Interviewer: The target is a DUF1858 domain-containing protein from Eubacteriales: MDLQNNEITIGALISNGAAKALLKKEFPEVANPLMLQMAKKMTLASVLNLARDRYPQEKIQRVLLELQAL

The starting antibody Fv, numbered sequentially along each heavy (HC) and light (LC) chain, is: VH: QVQLVQSGAEVKKPGASVKVSCKAFGYTFLYHEIHWVRQAPGQGLEWVGWIIPRSGNTRYAQKFQGRVTMTRDTSISTAYMELSRLRSDDTAVYYCARPLSFLLIALDSWGQGTMVTVSS VL: DIQMTQSPSSVSASVGDRVTIACQASQYIDDDLNWYQQRPGKAPQLLIYAASSLYSGVPSRFSGSGSGTDFTLTINSLQPEDFATYYCQQGKGMTATFGGGTKLEIK

A model of the two together, with the target as the first chain:
């Protein structure tokens, strides 16, 4: 799917059911319904900026490629 | 179940240092920062700072800058807070806490607290 | 630094009453405002996050409202177990600041 150079909002991203399922699979601790609802106005870029100190870069890059392939 | 277990009570003299530990259970330690919050007897909650376990990056409240050092040992899922040049007004219960997610500083899991008493 | 002003500092109320507690930020914090309950001798417990979202296991008589700078915690139909001190906390800008607390006494 088009991530709009990571400017897609989380709300727009998770409206795609496959994208939501992938995020729930790879990041279960943050991809629960309440957290996703809270984050829905944030851009993917903002979330990635917060995630880079917490998750392995290779995991983040792999998930981004999988999201783009949807 | 998420659990944070802290080291026991400390009694210190003015000018000394104290190091409190916080061992994490029931979640991936690397994925959540650890916050430290203190509470003097009969007083409110005061944020001290946080540490991100994966990177070791820290942020301290301005009041504690230069006196606090936060560290961690990722091999034993343990965070530490060291406060130096102790004064009597540093007497407080010190809590470690974990946020609900890195997206929001909403502290949903708290340690039991560590009483630090500073007296001559 | 963002300052949090909480009012009142204490309130006395009866079982069954409705109680409101106010929290004001010194600058705009969107909805990045959380509420905690602390019973005597215990660690704080999260009640409300993101201004209005009820934390898991918290009774529905608790509700939060507001955005920007002005926030309210409401307790409907006060129960004996609600005797505690309540704190607001902002989390904007990767820092945290607590309000001064509101002690709720039940008659």

Designer: Every structure and binding outcome here is computed, not measured.

Interviewer: The first round puts glycine in place of HC Arg54 and phenylalanine in place of HC Leu104. The start has no reliable pose, so their contacts are unknown. Would this compromise the hold?

Designer: Yes, it likely would. This variant cannot be placed reliably either, leaving the cause open.

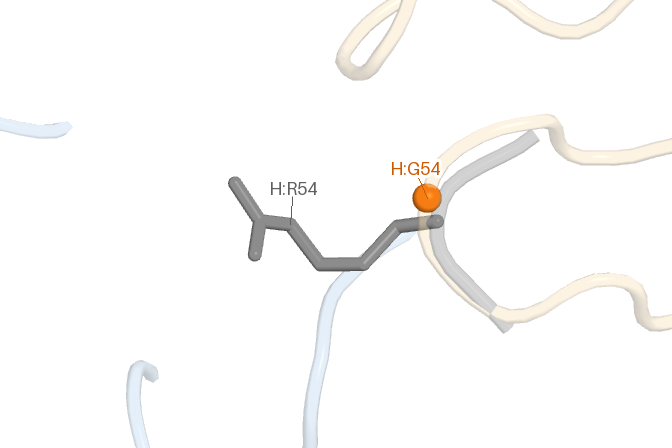
Glycine in place of HC Arg54, old binder overlaid on the new pose, with the old side chain gray, the new orange, and no target residue (otherwise blue) near enough to draw. The close-ups each come from a single predicted structure, whose polar contacts are dashed; some don't hold up in repeat predictions, and the text doesn't count them.

Interviewer: Would serine in place of HC Arg54, with valine in place of LC framework Tyr49, disrupt binding?

Designer: No, predicted binding looks undisturbed. The pose stays uncertain, and the start remains the incumbent, our best so far.

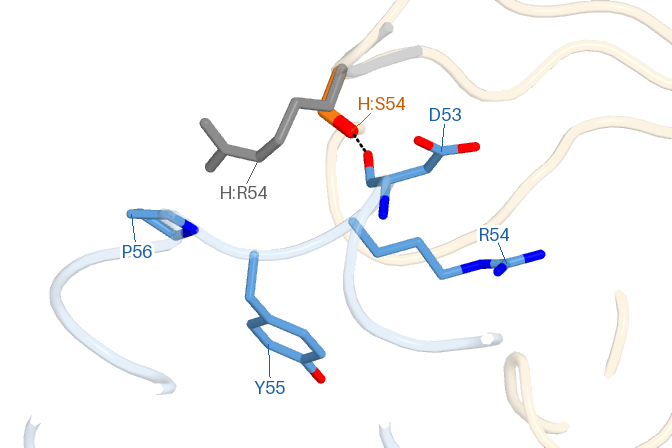
Serine in place of HC Arg54, with target Asp53, Arg54, Tyr55 and Pro56.

Interviewer: Would you expect proline in place of HC Ser101, in CDR-H3, to destabilise the complex?

Designer: Yes, it is likely destabilised, so serine stays. Proline may constrain the loop, but there is no dependable pose to check.

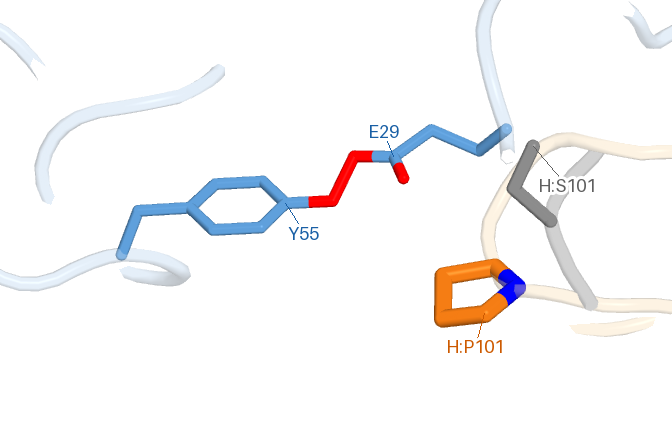
Proline in place of HC Ser101, old binder overlaid on the new pose, with target Glu29 and Tyr55.

Interviewer: Does aspartate in place of HC Glu33, in CDR-H1, tighten or loosen the modelled complex?

Designer: It tightens the modelled complex and becomes the incumbent. A credible pose appears, with HC Asp33 forming a salt bridge to target Arg54. The charge is unchanged, so the shorter side chain probably positions it better.

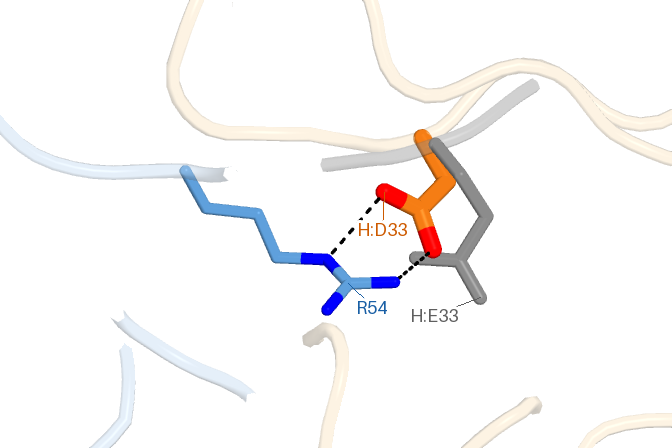
Aspartate in place of HC Glu33, with target Arg54.

Interviewer: HC Arg54, in CDR-H2, lies against target Asp53 through Pro56 and hydrogen-bonds to the backbone of target Arg54. Would lysine in its place compromise the hold?

Designer: Yes, severely in the prediction, so arginine stays. The pose becomes uncertain again, suggesting that positive charge alone is not enough here.

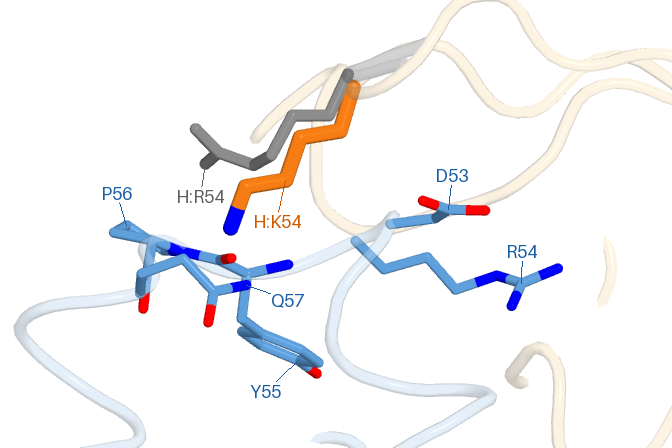
Lysine in place of HC Arg54, overlaid on the earlier pose, with target Asp53 through Gln57.

Interviewer: Next come asparagine in place of HC Ser55, which touches target Asp53, and phenylalanine in place of HC Leu104, which touches target Met35 and Met38. Would they disrupt binding?

Designer: No, they enhance predicted binding, and both carry forward. HC Asn55 hydrogen-bonds to target Asp53, while HC Asn57 loses its bond there. HC Phe104 keeps both methionines and adds target Ala39 and Met42, and LC Tyr49 now meets target Met38. The ring plausibly covers more hydrophobic surface, but neither mutation is isolated, and phenylalanine was also in the first round's losing pair.

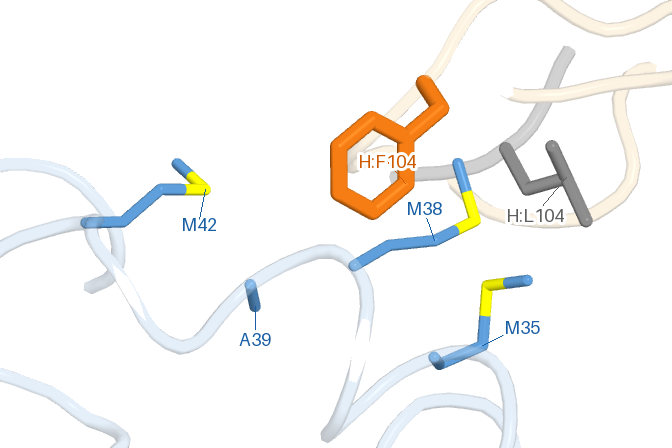
Phenylalanine in place of HC Leu104, with target Met35, Met38, Ala39 and Met42.

Interviewer: HC Phe102 nestles among target Val30, Leu50, Ala51, Arg54 and Tyr55. Would leucine in its place, with methionine in place of that HC Phe104, destabilise the complex?

Designer: Yes, it is likely destabilised, and both rings stay. The leucine retains only target Leu50 and Arg54, the methionine only target Met38. Aliphatic side chains seem to fill these surfaces less well, though the blame cannot be divided.

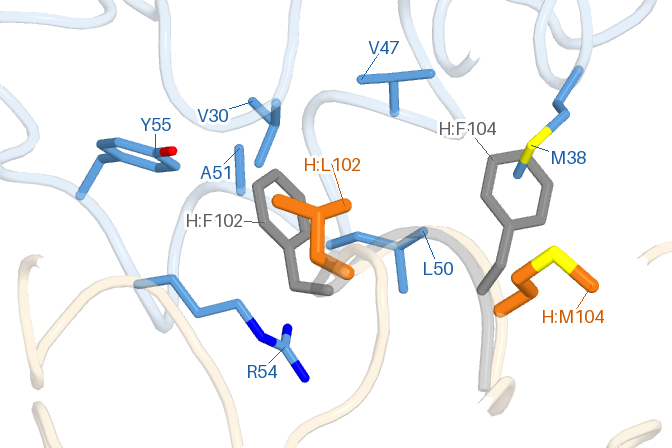
Leucine and methionine in place of HC Phe102 and Phe104, with target residues including Met38, Leu50 and Arg54.

Interviewer: Take lysine in place of HC Asn57, which grazes target Asp53, and serine in place of LC Tyr49, which rests on target Leu34 and Met38. Tighter or looser?

Designer: The modelled complex tightens, giving a new incumbent. HC Lys57 forms a salt bridge with target Asp53, while LC Ser49 keeps only target Met38. The charge pair may outweigh the lost contact, but either mutation could be responsible.

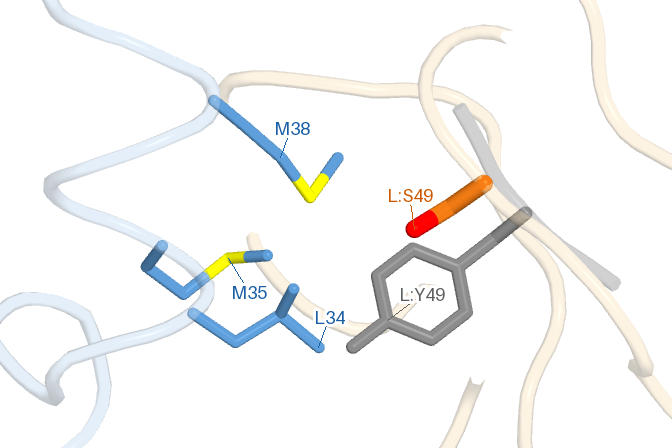
Serine in place of LC Tyr49, with target Leu34, Met35 and Met38.

Interviewer: LC Ala50, in CDR-L2, touches target Met38. Would methionine in its place compromise the hold?

Designer: Unlikely; the predicted hold stays about the same, and alanine remains. The longer side chain still meets only target Met38, apparently adding little.

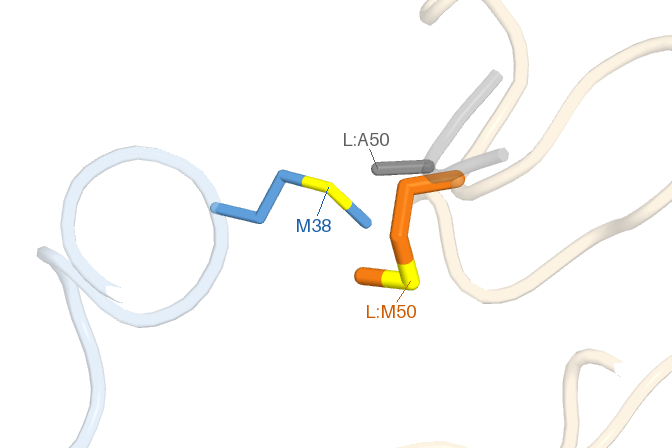
Methionine in place of LC Ala50, with target Met38.

Interviewer: HC His32 has no lasting target contact, and HC Arg54 now lies against target Arg54, Tyr55 and Pro56. Would asparagine in place of the histidine and lysine in place of HC Arg54 disrupt binding?

Designer: Yes, predicted binding is disrupted, and neither is kept. HC Asn32 also lacks a steady partner. HC Lys54 touches target Asp53 and Arg54 and hydrogen-bonds to the backbone of target Tyr55, but loses Pro56. Given lysine's earlier result, arginine's broad, flat tip probably suits this site better.

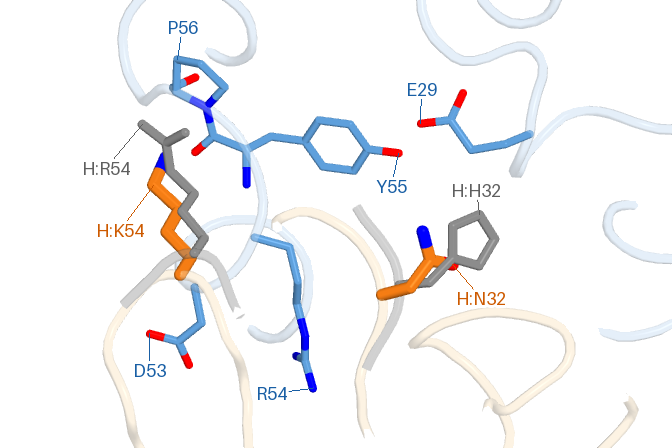
Lysine and asparagine in place of HC Arg54 and His32, with target Glu29 and Asp53 through Pro56.

Interviewer: HC Leu100 sits against target Met35 and Met38. Would you expect phenylalanine in its place to destabilise the complex?

Designer: No, predicted stability stays about the same, so leucine remains. The ring meets the same methionines, and HC Leu103 gains contact with target Met35, without evident benefit.

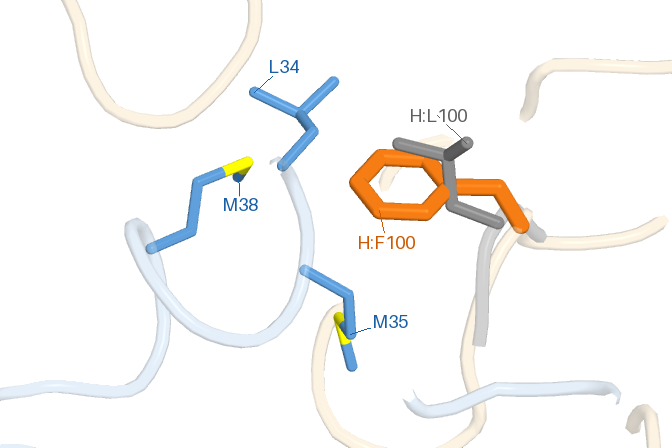
Phenylalanine in place of HC Leu100, with target Leu34, Met35 and Met38.

Interviewer: HC Ile52, in CDR-H2, contacts target Asp53 and Arg54. Does tyrosine in its place tighten or loosen the complex?

Designer: It loosens the modelled complex greatly and is dropped. Tyrosine keeps only target Arg54. HC Trp50 gains contact with that arginine, and HC Asn55 and Lys57 make new contacts with target Asp53. However, HC Tyr31 loses target Tyr55, and HC Arg54 loses its packing against target Arg54 and Tyr55. The bulky ring probably displaces its neighbours.

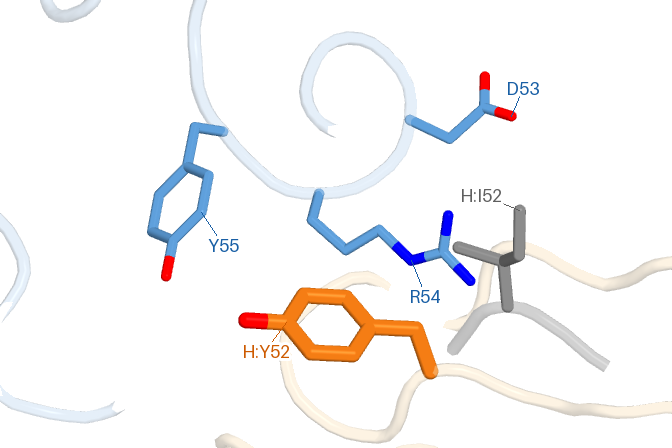
Tyrosine in place of HC Ile52, with target Asp53, Arg54 and Tyr55.

Interviewer: HC Ala106, in CDR-H3, makes no consistent target contact. Would isoleucine in its place compromise the hold?

Designer: Unlikely; the hold is predicted to tighten, making this the incumbent. Isoleucine reaches target Met38, presumably closing a hydrophobic gap that alanine cannot span.

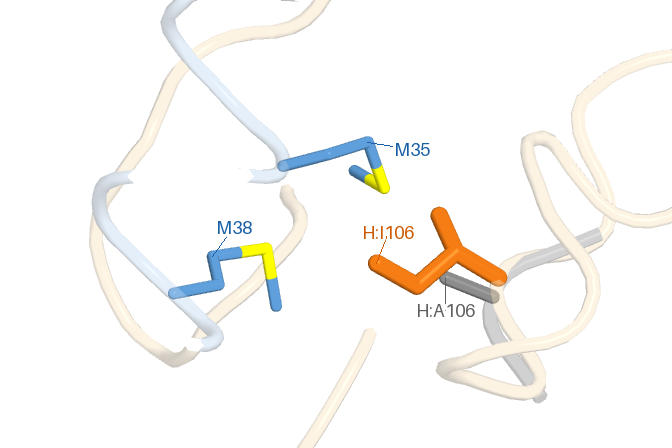
Isoleucine in place of HC Ala106, with target Met35 and Met38.

Interviewer: Would leucine in place of that HC Ile106 disrupt binding, together with glutamate in place of HC Phe102, still among target Val30, Leu50, Ala51, Arg54 and Tyr55?

Designer: Yes, predicted binding is badly disrupted, and the incumbent stands. HC Glu102 retains only target Arg54, while HC Leu106 touches target Met35 and Met38, and LC Ser49 gains target Leu34. The likelier culprit is a charge replacing a ring in largely hydrophobic surroundings, though it is not isolated.

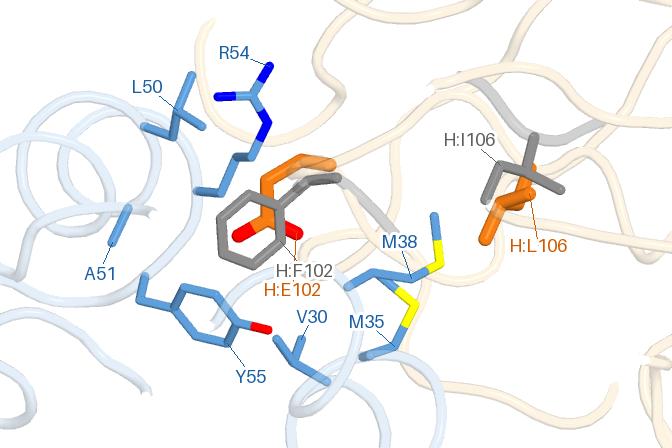
Glutamate and leucine in place of HC Phe102 and Ile106, with target residues including Val30, Met38, Leu50 and Arg54.

Interviewer: Consider tyrosine in place of HC Ile52, which contacts target Asp53 and Arg54, now with methionine in place of LC Ser53, which brushes target Leu34. Would they destabilise the complex?

Designer: Yes, a large destabilisation is predicted, so neither is kept. LC Met53 reaches target Met38, but the tyrosine again keeps only target Arg54, and HC Tyr31 and Arg54 lose the same packing as before. That points to the tyrosine.

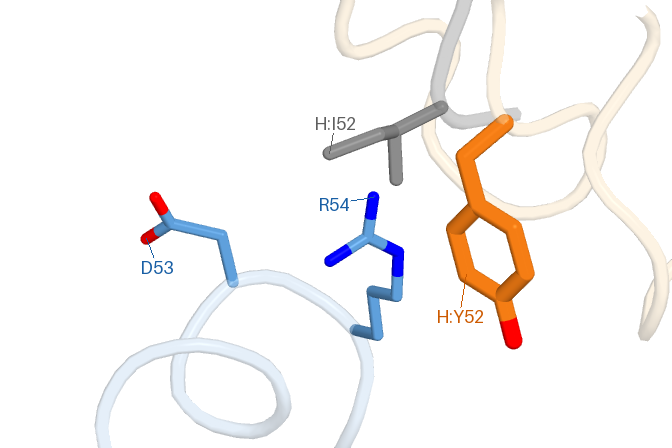
Tyrosine in place of HC Ile52, with target Asp53 and Arg54.

Interviewer: Which design ranks best overall?

Designer: The one carrying HC Asp33, Asn55, Lys57, Phe104 and Ile106 with LC Ser49. It has a confidently modelled interface and is predicted to bind far better than the start: VH: QVQLVQSGAEVKKPGASVKVSCKAFGYTFLYHDIHWVRQAPGQGLEWVGWIIPRNGKTRYAQKFQGRVTMTRDTSISTAYMELSRLRSDDTAVYYCARPLSFLFIILDSWGQGTMVTVSS VL: DIQMTQSPSSVSASVGDRVTIACQASQYIDDDLNWYQQRPGKAPQLLISAASSLYSGVPSRFSGSGSGTDFTLTINSLQPEDFATYYCQQGKGMTATFGGGTKLEIK

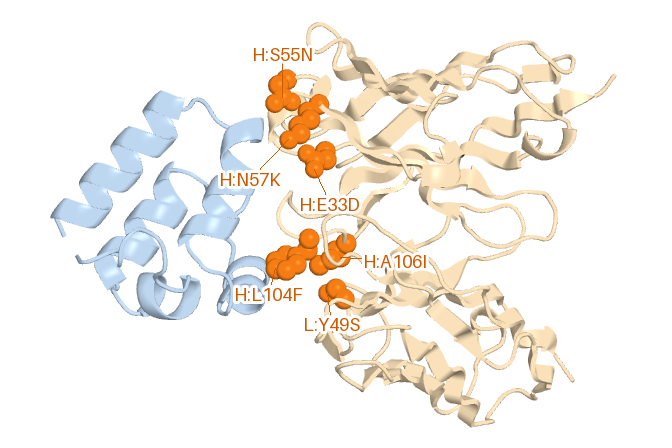
The final complex, target pale blue and binder pale orange, with side chains that differ from the start as orange spheres.

Interviewer: What does this target want from a binder?

Designer: Around target Asp53 and Arg54, the predictions favor well-placed polar partners: a short acid at HC 33 for the arginine, and a hydrogen-bond donor at HC 55 and a positive charge at HC 57 for the aspartate. Beside them, they favor isoleucine at HC 52 and arginine at HC 54.

On the hydrophobic surface, they favor aromatic rings at HC 102, near target Val30, Leu50 and Tyr55, and at HC 104, among target Met35, Met38 and Met42, with HC Ile106 also reaching Met38. Extra bulk at HC 100 or LC 50 brings no predicted gain. The predictions argue against tyrosine at HC 52, lysine at HC 54, proline at HC 101 and, from paired mutations only, giving up the rings at HC 102 and 104.